Designing a minibinder for a lasso peptide biosynthesis B2 protein

The target was the lasso peptide biosynthesis B2 protein from Actinomycetes, or possibly one domain of it.

Target sequence: MPVLPDHDVRVSTPQWVLTAVAVVVARRLVRRTPQELCRLLTRVRGDAPLATYAEAKRARDTVLAVSTRCCGRNACLLRSVATVLVCRMNGSWPTWCTGVLSAPPFVAHAWVEAEGSAVDEFADGTTYSRICSV

Starting binder sequence: MKKKKYTKEQKAAMLMFLFDGNQDDFGFLKYARKAIKENLGEEALKIYDELVDIYKKDPEKGLKKLKENGITSIDSFVDYLEEKSQ

Modelled complex:
């Protein structure tokens, strides 16, 4: 089942362009190993202030509205990386997380957290064994 | 033979049961397979690939296969691969 943005997300032309660029960059970054990706995202984060939940959710919804590739049920890595890049370009940083389901089938997942909560994802600490977070 | 200790990150990375989600750009499965080969050996990788193939063809059968072999956690999965590859 595809992941879709909330109803009627408005995306200005500058935000559409910014988000499209973020998705293109994210496509290159997701080819890396988890460790390399974590190191790169740490550098991209720099000293950016923490994103609010609303900022992170808006960024995620914008990514889903702009990119059909990010709407796939299995696009969690691309979607999450694009989301943090959009936040960074708008001056903030949520927490990027990746891990593996702690029980069978041990599926890898990637998501974004803000203000202590996963943004529109069901990913708590007992469900996933984290590989890293930035 | 002395049992090798692995960090939590190493265990998680070795055991991702990754289905093809992003057809062009997902490096995690490549990393998991490489980590298993380097840390547990080629025979462990073969066993891992067989389990992945079973799951991909029939997820219900794959989950049953994991359960039947006592694979209920990351730790037990590592233990299973080590035992069967010796």
């Amino acid at each position: 089942m595809p992941v879709l943005p909330d109803h009627d997300v408005r995306v200005s032309t500058p935000q559409w362009v910014l988000t499209a660029v973020a998705v293109v960059v994210a496509r290159r970054l997701v080819r890396r190993t988890p460790q390399e990706l974590c190191r790169l995202l740490t550098r991209v984060r720099g000293d950016a202030p923490l994103a609010t939940y609303a900022e992170a959710k808006r960024a995620r919804d914008t990514v889903l509205a702009v990119s059909t590739r990010c709407c796939g049920r299995n696009a969690c890595l691309l979607r999450s990386v694009a989301t943090v890049l959009v936040c960074r370009m708008n001056g903030s940083w949520p927490t990027w997380c990746t891990g593996v389901l702690s029980a069978p089938p041990f599926v890898a997942h990637a998501w974004v957290e803000a203000e202590g909560s996963a943004v529109d994802e069901f990913a708590d600490g007992t469900t996933y064994s984290r590989i890293c977070s930035v | 033979m002395k049992k090798k200790k692995y960090t939590k990150e190493q265990k998680a990375a070795m055991l991702m049961f990754l289905f093809d989600g992003n057809q062009d750009d997902f490096g995690f499965l490549k990393y998991a397979r490489k980590a298993i080969k380097e840390n547990l050996g080629e025979e462990a990788l073969k066993i891992y690939d067989e389990l992945v193939d079973i799951y991909k063809k029939d997820p219900e059968k794959g989950l049953k296969k994991l359960k039947e072999n006592g694979i209920t956690s990351i730790d037990s999965f590592v233990d299973y691969l080590e035992e069967k590859s010796q």

Nothing was measured in a lab: all structures and outcomes came from computational predictions.

1. The binder mutation p.Phe19Gly was neutral in the calculation, so the starting sequence remained the working design. Phe19, in a loop, had rested against target Val107, while glycine made no lasting contact. The ring apparently contributed little in this setting.

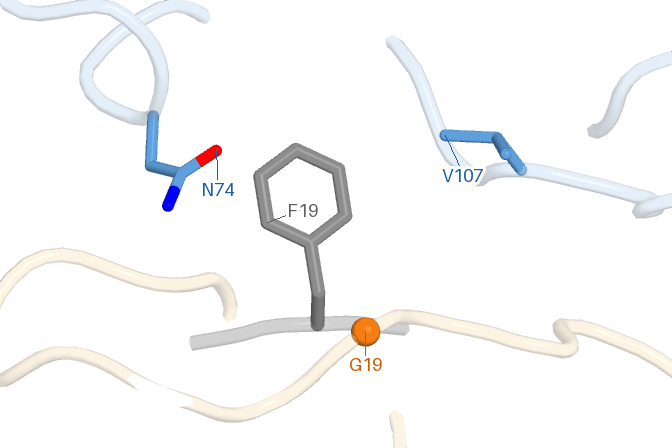
p.Phe19Gly near target Asn74 and Val107, with the old side chain gray, the new residue orange and target residues blue. In every panel, a dashed line is a polar contact in that particular model; the text follows the consensus of the predictions, so the two can differ.

2. The calculation favored p.Thr72Ile, which entered the working design. Both threonine and isoleucine at this loop position only grazed target Ser102, Ala103, Pro104 and Phe106. A nonpolar side chain may suit that largely hydrophobic patch, but the contacts did not explain the gain.

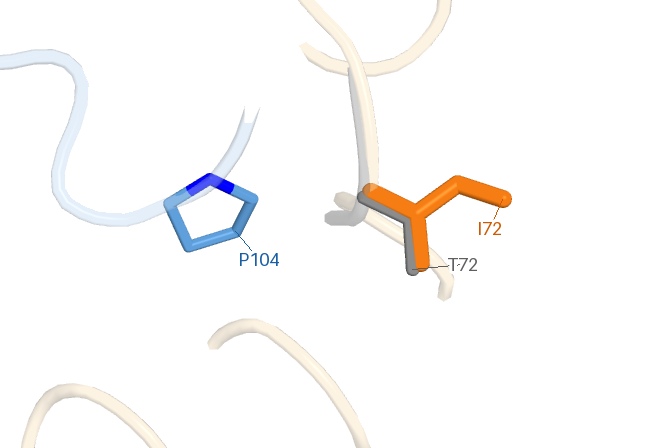
p.Thr72Ile beside target Pro104.

3. With p.Phe28Trp, the prediction was about the same, and the mutation was not kept. In helix 2, Phe28 had lain against target Thr33, Pro34, Leu77 and Thr98. Tryptophan retained the last three, reached Ala108 and hydrogen-bonded to the backbone of target Arg32. Either aromatic ring seemed to fit.

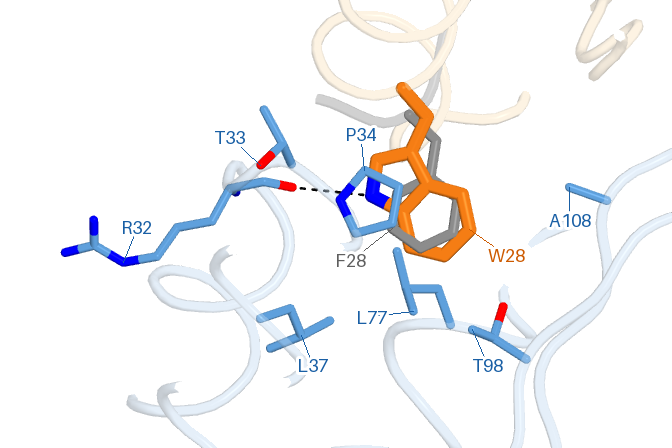
p.Phe28Trp among target Arg32, Pro34, Leu77, Thr98 and Ala108.

4. The pair p.Asp20Leu/p.Leu66Ile was disfavored and dropped. Loop residue 20 went from brushing target Val107 to packing against Ala108, while residue 66 in helix 4 stayed on target Pro104. These contacts offered no clear reason for the decline, and neither mutation could be singled out.

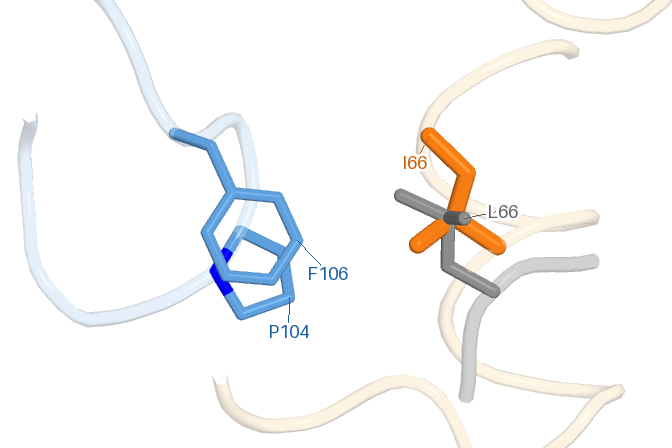
p.Leu66Ile near target Pro104 and Phe106.

5. The calculation was indifferent to p.Phe26Tyr, leaving the working design unchanged. Phe26 in helix 2 had touched target Leu77, whereas the more polar tyrosine found no regular partner. Elsewhere, binder Leu18 gained a backbone hydrogen bond with target Ala108, possibly offsetting the loss.

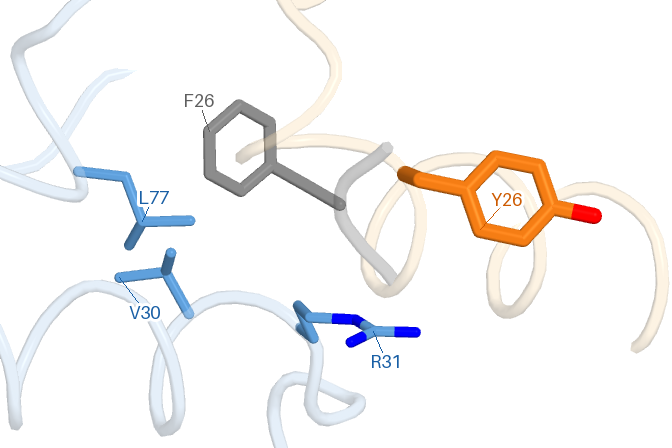
p.Phe26Tyr with target Val30, Arg31 and Leu77.

6. The design carrying p.Leu15Ala/p.Asp20Glu was strongly favored, and both mutations were carried forward. Residue 15 in helix 1 still only skimmed target Val100 and Phe106. In the loop, Asp20 had grazed target Val107, but glutamate, one carbon longer, formed a salt bridge with target Arg73. Binder Leu18 gained packing on target Val107 and a backbone hydrogen bond with Ala108, and binder Phe19 met target Leu77. The loop seemed better seated, though either mutation or both could have been responsible.

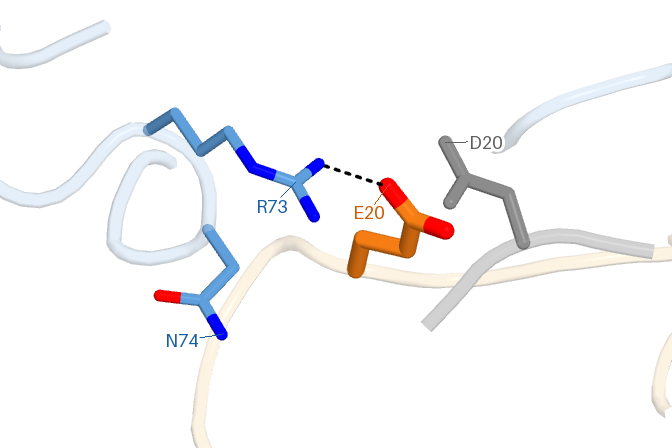
p.Asp20Glu near target Arg73 and Asn74, with the old binder overlaid on the new pose.

7. The mutation p.Asp25Arg was disfavored by the calculation and set aside. Neither side chain at this loop position held a steady target contact, suggesting an indirect effect of reversing the charge or adding bulk. Despite some new contacts elsewhere, binder Asn22 lost its backbone hydrogen bond with target Asn74, and binder Asp24 its salt bridge with target Arg31.

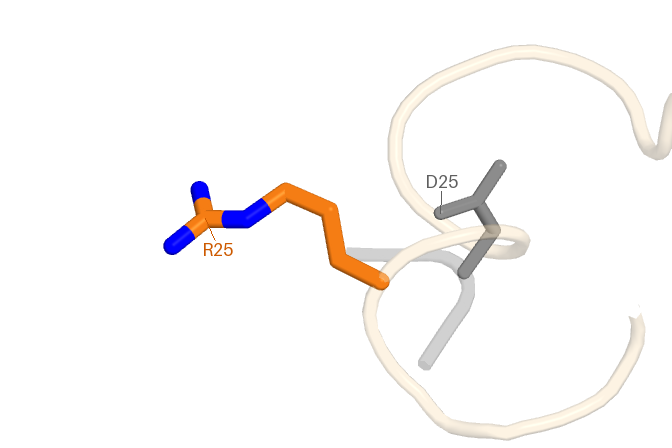
p.Asp25Arg, with no target residue near enough to draw.

8. The calculation disfavored p.Asp24Trp, so aspartate stayed. Its salt bridge from the loop to target Arg31 gave way to a glancing contact with Leu77. Binder Phe19 also left target Cys76 and Leu77, and binder Asn22 lost its backbone bond with target Asn74. The bulky ring may have unsettled the loop.

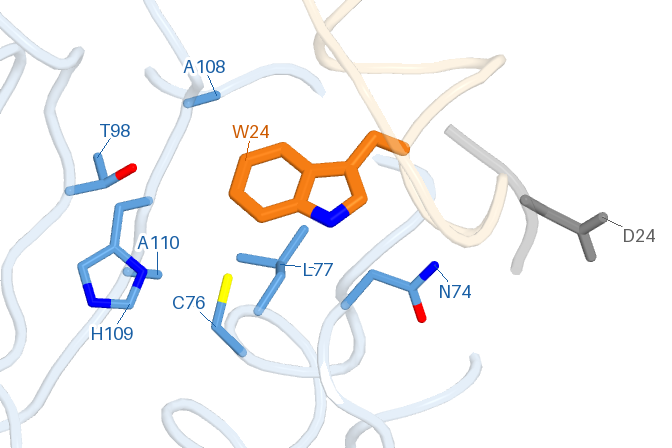
p.Asp24Trp near target Asn74, Cys76 and Leu77, with the old binder overlaid on the new pose.

9. Next, p.Phe26Asp was favored and joined the working design. Phe26 had by then been leaning on target Arg31, while aspartate made no persistent contact. Binder Asn22 gained a hydrogen bond to the backbone of target Val30, and binder Gln23 settled against target Asn74, so the benefit may have come through the adjoining loop. The salt bridge between binder Asp24 and target Arg31 disappeared, suggesting it was dispensable.

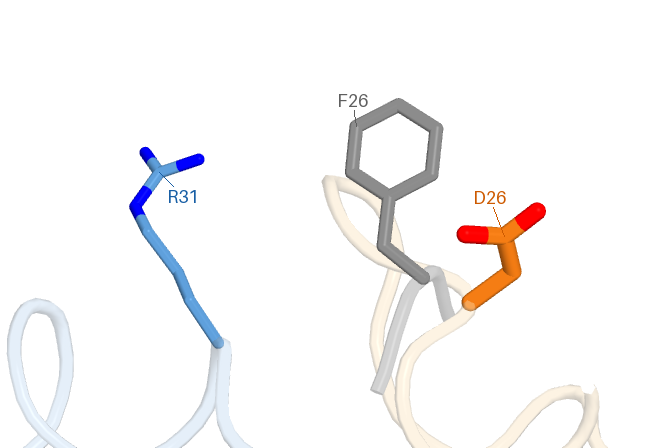
p.Phe26Asp beside target Arg31.

10. The mutation p.Gly21Tyr was strongly disfavored and discarded. Gly21 had tied the loop to target Cys76 and Leu77 through backbone hydrogen bonds, which tyrosine replaced with packing against Asn74. Binder Asn22 also lost its bond to target Val30. Glycine's small size and flexibility probably let the two backbones approach closely.

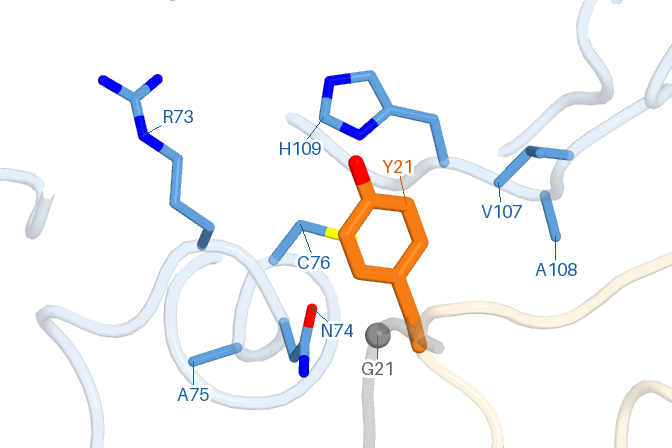
p.Gly21Tyr among target Arg73, Asn74, Cys76 and Val107.

11. The calculation strongly disfavored p.Asp25Arg/p.Ile74Leu, and neither was kept. Asp25 now lay against target Arg31, a contact arginine lost, perhaps through repulsion between like charges. Binder residue 74 in helix 5 remained on target Ser102 and Phe106. Hydrogen bonds from binder Gly21 to target Leu77 and from binder Asn22 to target Val30 vanished. Arg25 had been disfavored alone in an earlier background, but leucine's share was unknown.

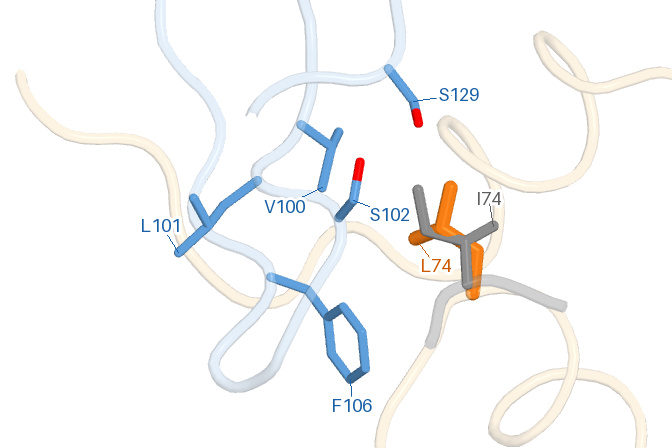
p.Ile74Leu near target Val100, Ser102 and Phe106.

12. The design with p.Ser73Val was heavily disfavored and went no further. The binder's loop serine had only brushed target Ser102, Pro104 and Phe106. The variant could not be placed reliably on the target, so its contacts could not explain the result. A branched valine may have disturbed the turn into helix 5.

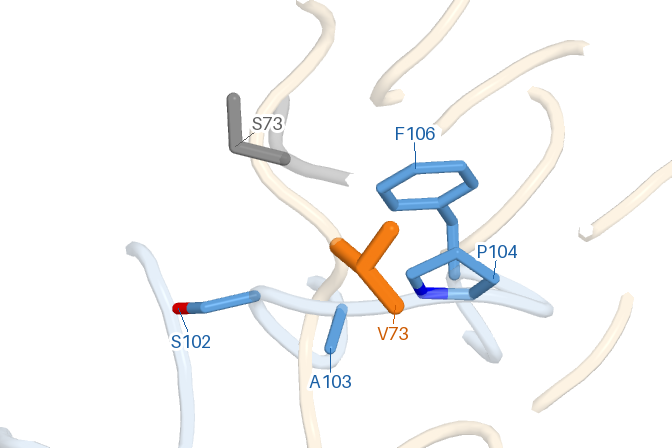
p.Ser73Val near target Ser102, Pro104 and Phe106, with the variant overlaid on the earlier design's pose.

13. Together, p.Met16Ile/p.Ile74Leu were disfavored and left out. Met16, in the loop, had spanned target Val100 and Ala108; the shorter, branched isoleucine kept Val100 but exchanged Ala108 for Ile131. Binder Leu74 added target Val100 to the existing Ser102 and Phe106 contacts, and binder Glu9 lost target Ile131. The two mutations' effects could not be separated.

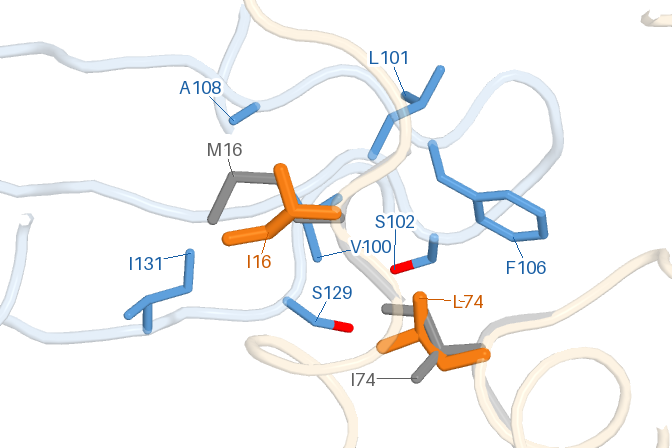
p.Met16Ile/p.Ile74Leu with target Val100, Ser102, Phe106, Ala108 and Ile131.

14. The calculation disfavored p.Met16Ile/p.Ile72Thr, and the working design stood. Residue 16 again traded target Ala108 for Ile131, while the restored threonine no longer grazed target Phe106. Binder Gly21 also lost its bond with target Leu77. Undoing the favored mutation from design 2 plausibly contributed.

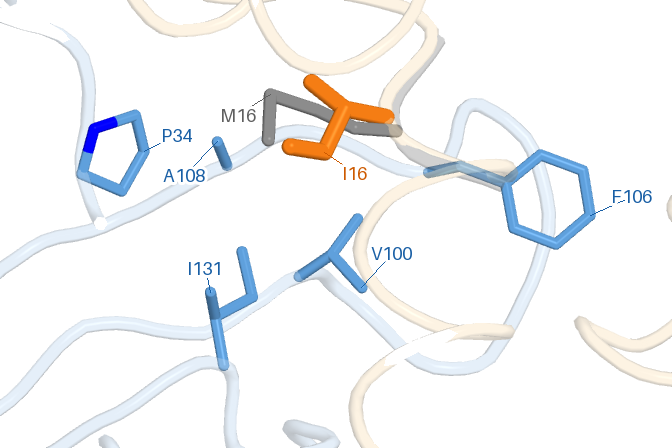
p.Met16Ile among target Val100, Phe106, Ala108 and Ile131.

15. The combination p.Met16Ile/p.Asp25Arg was disfavored and not adopted. Residue 16 left target Val100 and Ala108 for Ile131, and residue 25 let go of target Arg31. Binder Gly21 and Asn22 lost their respective bonds to target Leu77 and Val30. Flexible methionine may fit this site better, although isoleucine was never tried alone.

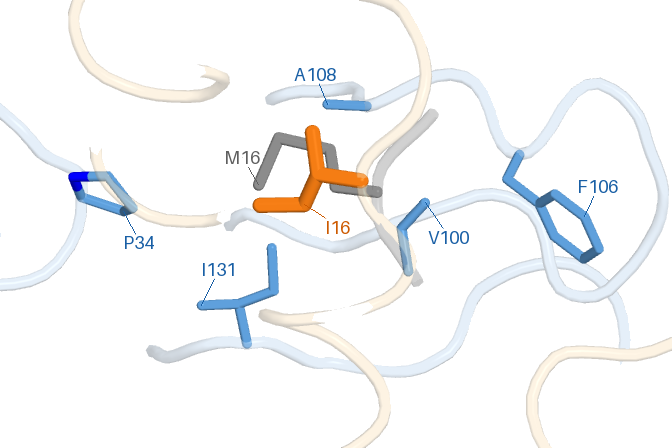
p.Met16Ile near target Pro34, Val100, Ala108 and Ile131.

16. The design bearing p.Lys8Ile/p.Asn22His was disfavored and dropped. In helix 1, isoleucine gave up lysine's faint contacts with target Ser129 and Arg130. In the loop, Asn22 had packed against target Val30 and Leu77 and hydrogen-bonded to the backbones of Val30 and Asn74; the larger histidine merely brushed Asn74. Losing that network was a plausible cause, though the pair did not isolate it.

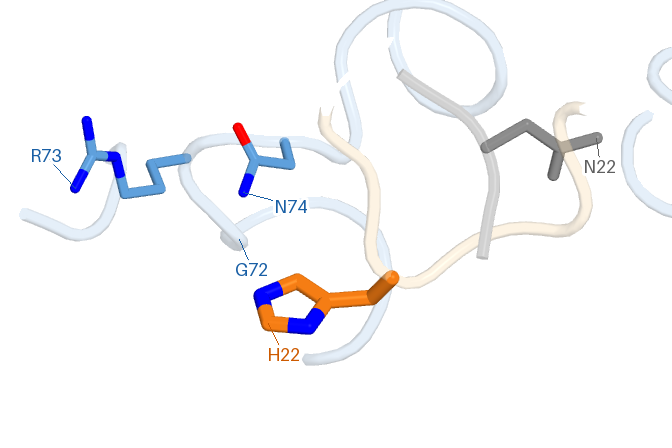
p.Asn22His near target Gly72, Arg73 and Asn74, with the old binder overlaid on the new pose.

17. The calculation disfavored p.Glu20Tyr/p.Asp25Gln, so both acidic loop residues stayed. Glu20 by then only skimmed target Arg73, Asn74 and Ala75, whereas tyrosine packed against Asn74, Cys76 and Val107. Residue 25 left target Arg31 for light contact with Leu77 and Ala108. Binder Phe19 came away from target Cys76 and Leu77, and binder Gly21 lost its Leu77 bond. The new packing apparently could not make up for these losses.

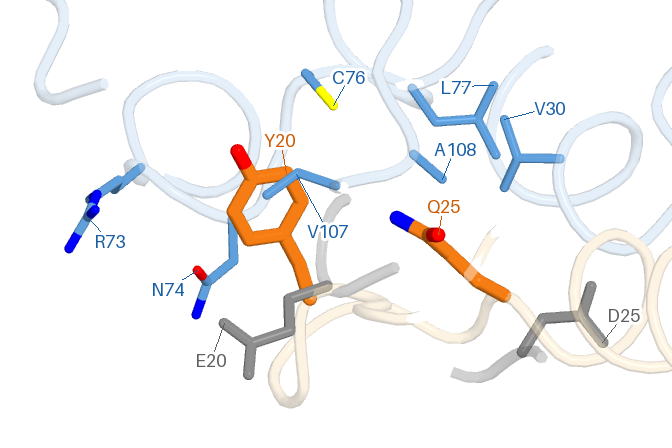
p.Glu20Tyr/p.Asp25Gln with target Arg73, Asn74, Cys76, Leu77 and Val107.

The best overall was design 9, carrying p.Leu15Ala/p.Asp20Glu/p.Phe26Asp/p.Thr72Ile. The calculation strongly favored it over the start and predicted its interface with confidence.

Final binder sequence: MKKKKYTKEQKAAMAMFLFEGNQDDDGFLKYARKAIKENLGEEALKIYDELVDIYKKDPEKGLKKLKENGIISIDSFVDYLEEKSQ

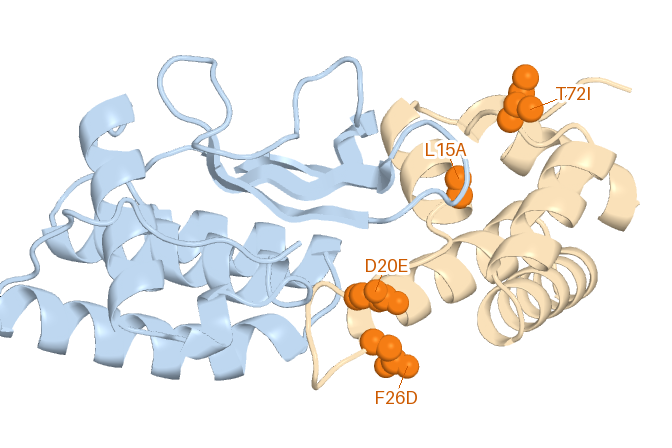
The final complex, with the target pale blue, the binder pale orange and side chains that differ from the start as orange spheres.

Against this target, the predictions favored a binder loop lying backbone to backbone with it: binder Phe17 with target Phe106, Leu18 with Ala108, Gly21 with Cys76 and Leu77, and Asn22 with Asn74. They preferred glycine at 21 and aspartate at 24 and 25. Flexible methionine at 16, glutamate at 20 and compact, polar asparagine at 22 had support only from paired mutations.

Hydrophobic and aromatic side chains carried most of the remaining modelled interface. Binder Phe28, where tryptophan served equally, and Tyr31 covered the area around target Pro34. Binder Tyr55, Leu63, Ile71, Ile74 and Phe77 gathered around target Pro104, Pro105 and Phe106. At the binder's edges, the predictions favored Asp26, Ile72 and the small, polar Ser73, despite little direct contact.

They argued against large rings at binder positions 21 and 24, arginine at 25 and valine at 73. New side-chain packing generally did not pay when the loop's backbone hydrogen bonds were lost along the way.